# Antibody interface with a Cro/CI family regulator

The target was a Cro/CI family transcriptional regulator from Comamonadaceae.

Target sequence: MNALDIAIKNAGGVGKLAAAIGVGQPVVSNWRARGTTPDAVHCVAIERATSGVVTRQALRPEDWHLIWPELLAGAGAEAVTQEPAHG

Starting antibody Fv, with heavy and light chains each numbered sequentially: VH: EVQLVESGGGVVQPGGSLRLSCAASGFTLNDYSMSWIRQAPGKGLEWVSGITWKINLTYYRDSVKGRFTISRDNSRKTLYLQMNSLRAEDTAVYYCARRDPSVGYYVGLDYWGQGTTVTVSS VL: DIVMTQTPLSLPVTPGEPASISCRSNQDVSLNGVINFLEWYLQKPGQSPRLLIYKASNRASGVPDRFSGSGAGTDFTLRISRVEAEDVGVYYCMQSLLHPPTFGQGTKVDIK

Predicted complex (target, then binder):
């Protein structure tokens, strides 16, 4: 299941995810229908709304490293279990 | 050091209410996702309810939805579970547990409290 | 809800020997087919559960390297390379991809 579909399902539907991230329902519907990726701000909002299950990297697999190059230091750091400031 | 301490368990009759508390120390409560997990006597673990970090989205297993309410008070560093309309099947030890939702470092429930016992009986 | 099925439910072990526990889900627990939201917990007798493994294969802080997780999608394994007496207890797998998070039934590991 892709990242956006998981975020929608976990929120309880398109309308509930839209409310959780502060956009109109058509915005979320269009992301899914057109296969477009959410912009950077909404990727962060979705990540927060999903308690980190759906990450910004998972929402933008092709270009997250260009938008958030600071996350590259942790790219292979699945073993890093540091304090809450790890991300 | 990170510590979670549950309290508020007790014996109640069916239909009664209890409020569980989970006192958190050694971390900022609002920066973490929090969960309640229960374990009936001699049985396995069962996730009950959770609350997301920062924005406080709440989730419930179906059997408690509408009866239980999870909340937190960040100024008191305390997570709550208000349990109403209690049933015999709610008898369990209730644990609170923490999850770090941070980007790239999502881990499991890395700290658990000691649990508090809820007994629902006639 | 995603159903998590553990086998075996009871696992007698001899200290020094390897042990394996299987966990199988009725749905794919991977994000984008890549990241498996599968965790392993140990509950020692009289204690709270302790995280062992997250994301199928990452050891949590302080977990000995004799514990390892593997698998993907719907089929996962916890391995203990050499069982020690302190490893007795009940092992649970849990998926955390989709709400509600769900645990397996537990595998009771005992010395025998």
């Amino acid at each position: 299941m892709n990242a956006l579909d998981i975020a929608i399902k976990n929120a309880g539907g398109v309308g509930k995810l839209a409310a959780a991230i502060g956009v109109g329902q058509p915005v979320v519907s269009n992301w899914r229908a057109r296969g477009t990726t959410p912009d950077a701000v909404h990727c962060v909002a979705i990540e927060r709304a999903t308690s980190g299950v759906v990450t910004r990297q998972a929402l933008r697999p092709e270009d997250w490293h260009l938008i958030w190059p600071e996350l590259l230091a942790g790219a292979g750091a699945e073993a890093v279990t540091q304090e809450p400031a790890h991300g | 050091e990170v510590q979670l301490v549950e309290s508020g368990g007790g014996v109640v009759q069916p239909g009664g209410s209890l409020r569980l508390s989970c006192a958190a120390s050694g971390f900022t409560l609002n920066d973490y996702s929090m969960s309640w997990i229960r374990q009936a006597p001699g049985k396995g673990l069962e996730w009950v309810s959770g609350i997301t970090w920062k924005i406080n989205l709440t989730y419930y297993r179906d059997s408690v939805k509408g009866r239980f309410t999870i909340s937190r008070d960040n100024s008191r560093k305390t997570l709550y579970l208000q349990m109403n309309s209690l049933r015999a099947e709610d008898t369990a030890v209730y644990y609170c547990a923490r999850r770090d939702p941070s980007v790239g470092y999502y881990v499991g429930l890395d700290y658990w409290g000691q649990g508090t016992t809820v007994t629902v009986s006639s | 809800d995603i159903v998590m099925t553990q086998t075996p439910l009871s696992l007698p072990v001899t200290p020094g020997e390897p042990a394996s526990i299987s966990c199988r889900s009725n749905q794919d627990v991977s994000l984008n087919g890549v990241i498996n939201f599968l965790e392993w917990y140990l509950q020692k007798p009289g204690q709270s559960p302790r995280l062992l493994i997250y994301k199928a294969s990452n050891r949590a802080s302080g977990v000995p390297d004799r514990f390892s997780g593997s698998g993907a999608g719907t089929d996962f394994t916890l391995r203990i390379s050499r069982v020690e007496a302190e490893d007795v207890g009940v092992y649970y797998c849990m998926q955390s991809l989709l709400h509600p998070p769900t645990f397996g039934q537990g595998t009771k590991v005992d010395i025998k």

All structures were computer models, and the effects on binding were predicted from them rather than measured.

## Around heavy CDR3

The first design, heavy Pro101→Ser / heavy Tyr105→Glu / light Leu98→Val, scored below the starting antibody, which remained the current lead. Heavy Pro101 had rested against target Ser51, heavy Tyr105 had grazed target His86, and light Leu98 had touched target Ile6. The variant could not be placed reliably. A looser loop, a new charge or a shorter hydrophobic side chain could each have been responsible.

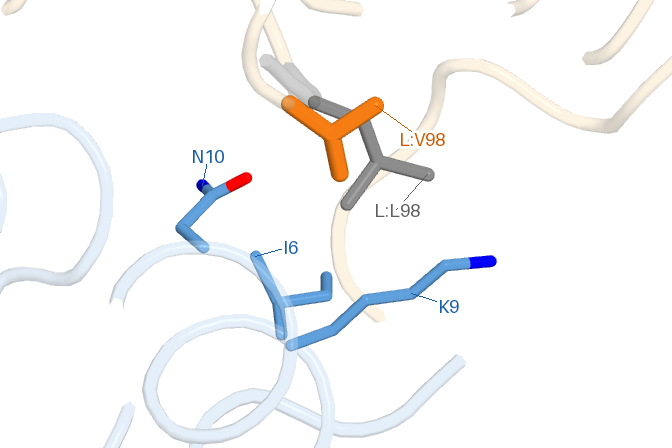
Light Leu98→Val, overlaid on the earlier pose near target Ile6, Lys9 and Asn10, with the old side chain gray, the new one orange and target residues blue. Only one of the repeated predictions is pictured each time, with dashes for its possible hydrogen bonds; the text goes by what most predictions agree on, which may be fewer bonds.

Heavy Val103→His was predicted to be advantageous and became the current lead. Valine had lain against target Glu47, whereas histidine met target Leu71, perhaps because its larger ring reached a better packing surface. Elsewhere, heavy Tyr59 gained a hydrogen bond to the backbone of target Ala49, and heavy Tyr106 lost contact with target Gly52.

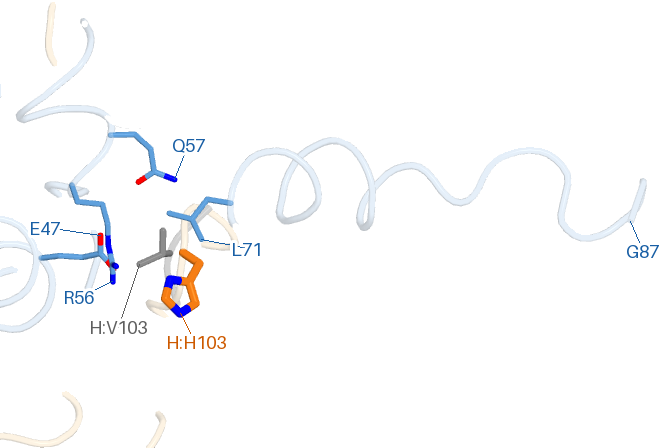
Heavy Val103→His among target Glu47, Arg56, Gln57 and Leu71.

Heavy Tyr105→Gly was predicted to be highly damaging. In the current lead, the tyrosine had packed against target Ala75; with glycine, no dependable binding pose emerged. The swap both removed a side chain and freed the backbone, and this design alone could not separate those effects.

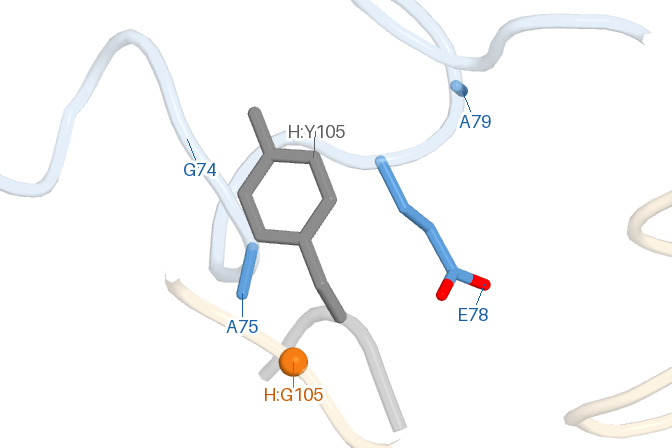
Heavy Tyr105→Gly beside target Gly74, Ala75, Glu78 and Ala79.

## The target's middle stretch and N-terminal helix

Heavy Trp53→Lys / heavy Pro101→Asn / light Phe37→Met scored far below the current lead and left the binding pose uncertain. Heavy Trp53 had packed against target Arg48 and hydrogen-bonded to its backbone, so lysine replaced an aromatic partner with a potentially repulsive charge. The contacts of heavy Pro101 with target Ser51 and light Phe37 with target Val53 were also at stake, so no single swap could be blamed.

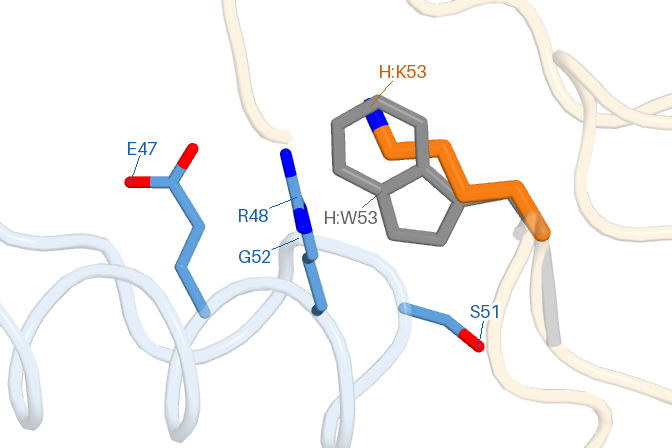
Heavy Trp53→Lys, overlaid on the earlier pose near target Glu47, Arg48 and Ser51.

The design with heavy Tyr106→Phe / light Leu31→Thr / light Asn32→Asp / light Leu98→Met was computed to be strongly unfavorable, with no convincing pose. Light Leu31 had nestled among target Ala3, Ile6, Val54 and Ala58, a greasy patch probably ill suited to threonine. Light Asn32 had hydrogen-bonded to the backbone at target Ala3 and Ala58, and aspartate lacks its side-chain donor. Heavy Tyr106 had touched target Val53 and light Leu98 target Ile6 and Lys9, though their replacements were more conservative.

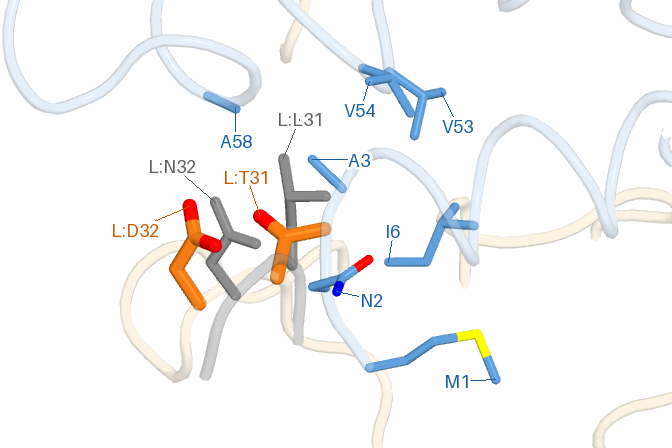
Light Leu31→Thr / light Asn32→Asp, overlaid on the earlier pose near target Ala3, Ile6, Val54 and Ala58.

On its own, light Leu97→Gln was predicted to destabilize the complex severely. The leucine had packed against target Ile6 while its backbone hydrogen-bonded to target Asn10. Glutamine could in principle have kept that bond, so the lack of a reliable pose suggested that a polar amide was a poor neighbor for the isoleucine.

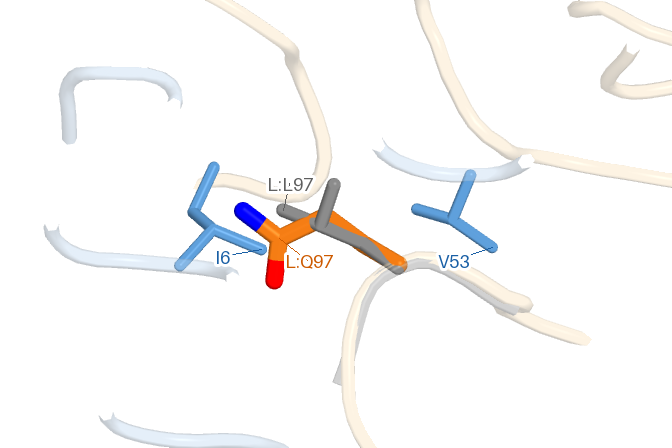
Light Leu97→Gln, overlaid on the earlier pose near target Ile6 and Val53.

## Heavy CDR3 and the light-chain loops

Heavy Tyr105→Ser was predicted to be tolerated, with too little change to replace the current lead. Serine gave up the contact with target Ala75, but heavy Tyr106 returned to target Gly52 and light Lys55 formed a salt bridge with target Glu78. The ring thus seemed dispensable, and glycine's earlier penalty may have come from flexibility in that version of the loop.

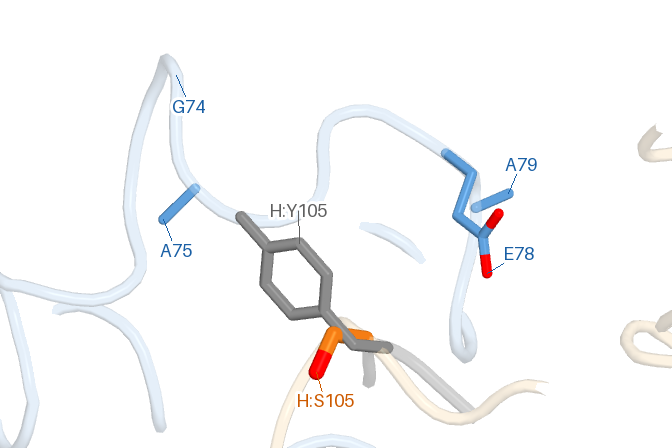
Heavy Tyr105→Ser beside target Gly74, Ala75, Glu78 and Ala79.

Heavy Pro101→Tyr / heavy Tyr105→Leu / light Leu31→Val / light Leu97→Met was computed to be favorable and took over as the current lead. Where proline had touched target Ser51, heavy Tyr101 packed against target Glu47 and Gly52 and hydrogen-bonded to the glutamate. Heavy Leu105 covered target Ala75 and Gly76. Light Val31 retained only target Ala3 and Ile6, and light Met97 preserved leucine's contacts, so both kept nonpolar surface against the N-terminal helix. Heavy Trp53 lost its hydrogen bond to target Arg48. The new tyrosine was a plausible contributor, but was never tested alone.

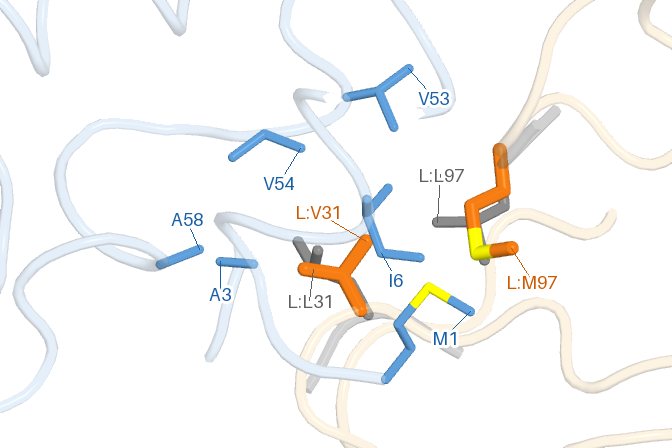
Light Leu31→Val / light Leu97→Met facing target Ala3, Ile6, Val53 and Val54.

With heavy Ser102→Arg, the design scored level with the current lead, and the swap was not kept. Neither side chain held a steady contact with the target, which probably explained why a large, charged residue mattered so little. Heavy Trp53 recovered its hydrogen bond to the backbone of target Arg48 without evident benefit.

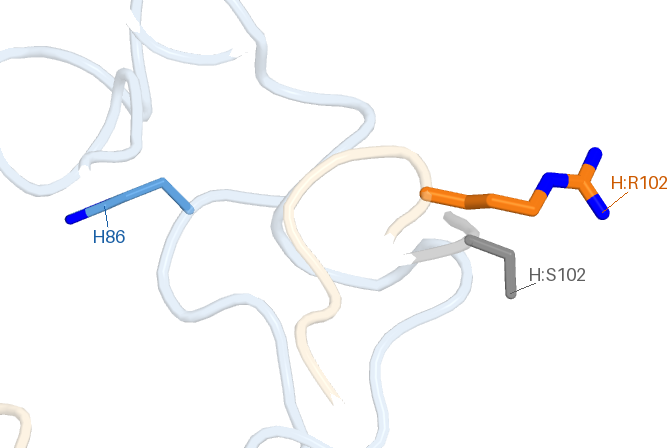
Heavy Ser102→Arg near target His86.

Heavy Tyr101→Leu / heavy Leu105→Ser / light Ile35→Leu / light Met97→Leu was predicted to be very damaging, and no trustworthy pose was found. Leucine could not reproduce the hydrogen bond from heavy Tyr101 to target Glu47. Heavy Ser105 and light Leu97 had both been accommodated before, which cast suspicion on the lost tyrosine. However, light Ile35, previously against target Ala79, had changed too.

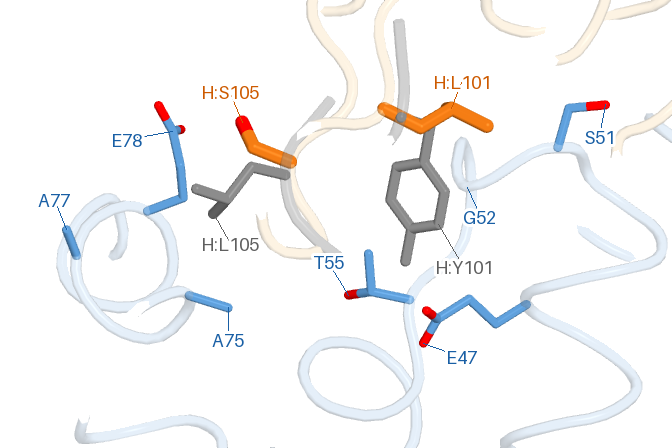
Heavy Tyr101→Leu / heavy Leu105→Ser near target Glu47, Gly52, Ala75 and Glu78.

A design combining heavy Asp100→Leu / heavy Leu105→Gln / light Asn58→Lys / light Leu98→Asp scored far below the current lead and had no well-defined pose. Heavy Leu105 had lain against target Ala75 and Gly76, and light Leu98 against target Lys9 and Asn10; both became polar. Any attraction between the new aspartate and that lysine failed to rescue the design. Heavy Asp100 and light Asn58 had lacked steady target contacts, though they might have shaped their loops.

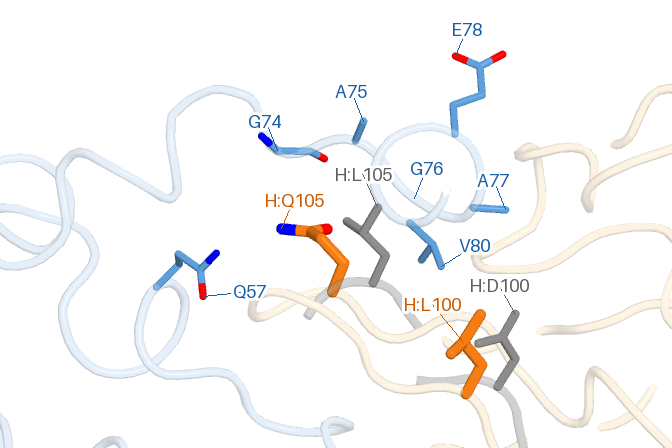
Heavy Leu105→Gln / heavy Asp100→Leu near target Gln57, Ala75, Gly76 and Glu78.

Heavy Ile55→Tyr / heavy Tyr101→Ile / heavy Val107→Ile / light Asn58→Thr was likewise computed to be very unfavorable, leaving the pose unresolved. An aliphatic residue again replaced heavy Tyr101, removing the hydroxyl available to target Glu47. A bulky tyrosine may also have crowded the site where heavy Ile55 had met target Arg48 and Ala49. The other two positions had made no consistent target contact.

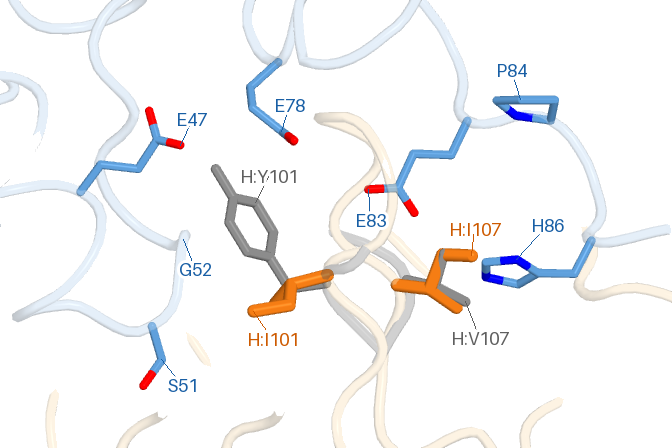
Heavy Tyr101→Ile / heavy Val107→Ile, overlaid on the earlier pose near target Glu47, Ser51, Gly52 and His86.

## The target's C-terminal tail and light CDR1

Heavy Leu105→Gly was predicted to destabilize the complex. Leucine's packing against target Ala75 and Gly76 gave way to a glancing contact with target Glu78. As with the earlier glycine swap, added flexibility without compensating contacts was a possible cause, although the penalty was smaller here.

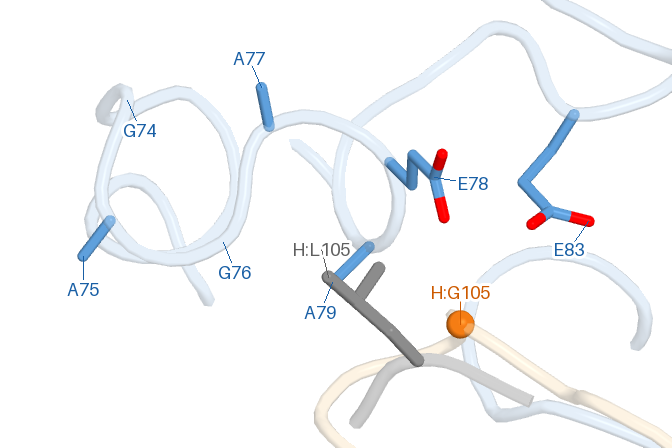
Heavy Leu105→Gly along the target segment from Gly74 to Ala79.

Heavy His103→Gly / heavy Leu105→Gly / light Asn32→Asp was predicted to be severely damaging, with no credible pose. Heavy His103 had shared a backbone hydrogen bond with target Gly76, next to the patch covered by heavy Leu105, and two glycines probably loosened that loop. Aspartate again threatened the hydrogen bonds from light Asn32 to the backbone of target Ala3 and Ala58. The loss exceeded that of the Leu105 swap alone, implicating at least one of the others.

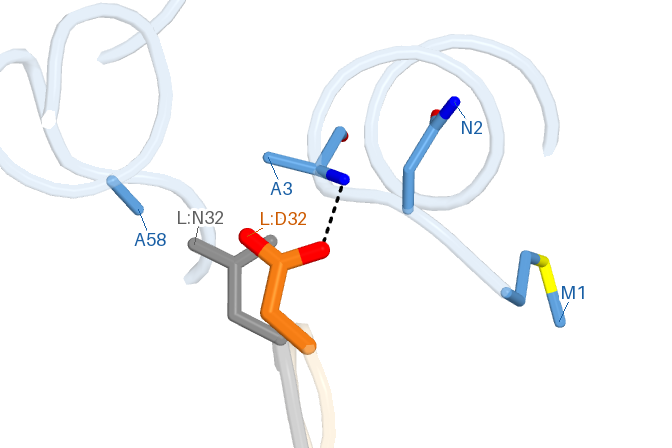
Light Asn32→Asp beside target Met1, Asn2, Ala3 and Ala58.

Heavy Ser102→Arg / light Ile35→Tyr / light Pro101→Leu scored above the current lead and replaced it. The pose shifted, and light Tyr35 packed against target Ala58, whereas isoleucine had touched target Ala79. Heavy Tyr59 gained a hydrogen bond to the backbone of target Ala11, heavy Trp53 regained its bond to target Arg48, and light His99 packed against target Asn10. Neither heavy Arg102, neutral by itself earlier, nor light Leu101 contacted the target steadily. The tyrosine offered the most direct explanation, though an indirect effect of replacing the proline remained possible.

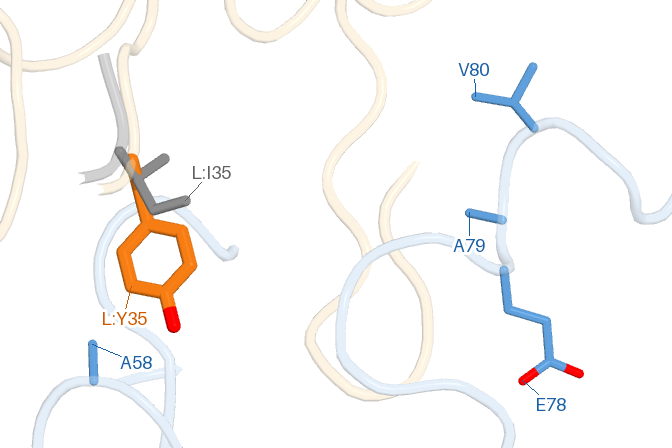
Light Ile35→Tyr near target Ala58, Glu78, Ala79 and Val80.

Heavy Leu105→Gly / heavy Tyr106→Ser / light Phe37→Val was predicted to stabilize the complex greatly and became the current lead. All three side chains shrank, and the pose shifted again. Heavy Gly105 skimmed target Gly52 and Thr55, where leucine had touched target Ala77. Heavy Ser106 replaced tyrosine's faint contacts with a backbone-to-backbone hydrogen bond to target Gly52, while light Val37 stayed against target Val53. Heavy Asp31 and Tyr32 engaged target His86 and heavy Arg99 reached target Ser51, although heavy Tyr101 lost its hydrogen bond to target Glu47. Glycine had been costly twice by itself, so the gain probably depended on its new surroundings, with less bulk letting the backbones approach.

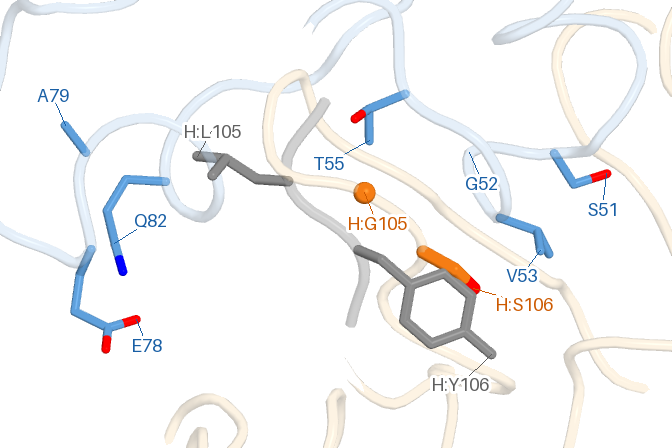
Heavy Leu105→Gly / heavy Tyr106→Ser beside target Ser51, Gly52, Val53 and Thr55.

Heavy Tyr32→Trp was computed to be neutral and was not carried forward. Both rings packed against target His86, and the larger one apparently added nothing useful.

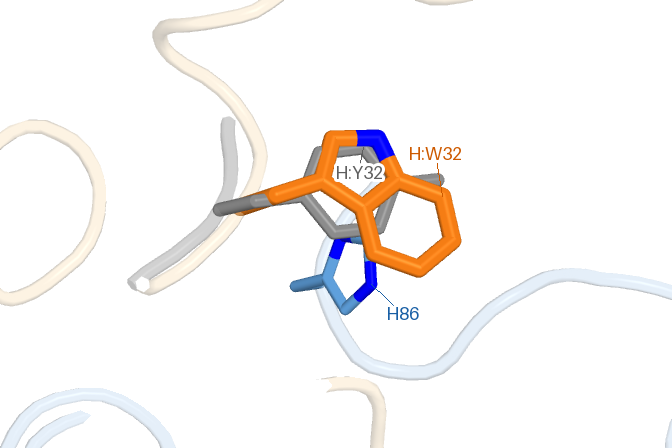
Heavy Tyr32→Trp against target His86.

## The whole interface

The best design overall was the one completed by heavy Leu105→Gly / heavy Tyr106→Ser / light Phe37→Val. It scored far above the start and had a confidently modelled interface. It also carried heavy Tyr101, Arg102 and His103, and light Val31, Tyr35, Met97 and Leu101.

Its sequence: VH: EVQLVESGGGVVQPGGSLRLSCAASGFTLNDYSMSWIRQAPGKGLEWVSGITWKINLTYYRDSVKGRFTISRDNSRKTLYLQMNSLRAEDTAVYYCARRDYRHGGSVGLDYWGQGTTVTVSS VL: DIVMTQTPLSLPVTPGEPASISCRSNQDVSVNGVYNVLEWYLQKPGQSPRLLIYKASNRASGVPDRFSGSGAGTDFTLRISRVEAEDVGVYYCMQSMLHPLTFGQGTKVDIK

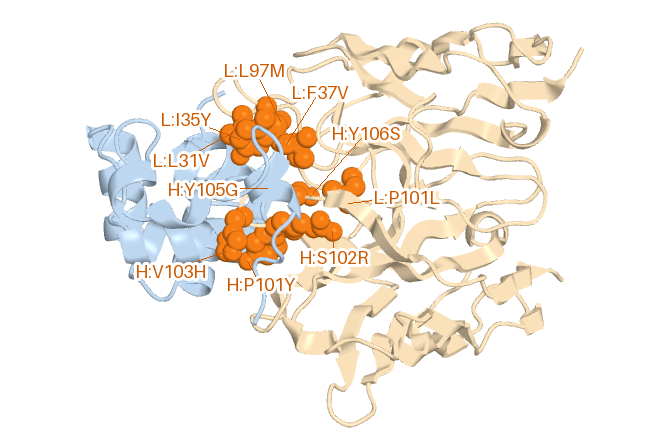
The final complex, with the target pale blue, the antibody pale orange and side chains that differ from the start shown as orange spheres.

At the target's N-terminal helix, the predictions favored nonpolar side chains at light 31 and 97 against target Ile6, with leucine at light 98 beside target Lys9 and Asn10. Light Asn32 and Tyr35 supplied hydrogen bonds to the target backbone, the tyrosine reaching target Val53 and Thr55 in the final pose.

Along target Glu47 to Val53, they favored aromatic rings at heavy 53 and 101. Heavy Tyr101 ended up packing broadly, from target Glu47 to His86, so its ring may have mattered more than its hydroxyl. Histidine was preferred to valine at heavy 103, near target Leu71. Small residues at heavy 105 and 106 and light 37 were favored as a set.

The clearest swaps to avoid were glutamine at light 97 and glycine introduced alone at heavy 105. Aspartate at light 32, lysine at heavy 53 and aliphatic replacements for heavy Tyr101 were also suspect, although each appeared only alongside other swaps.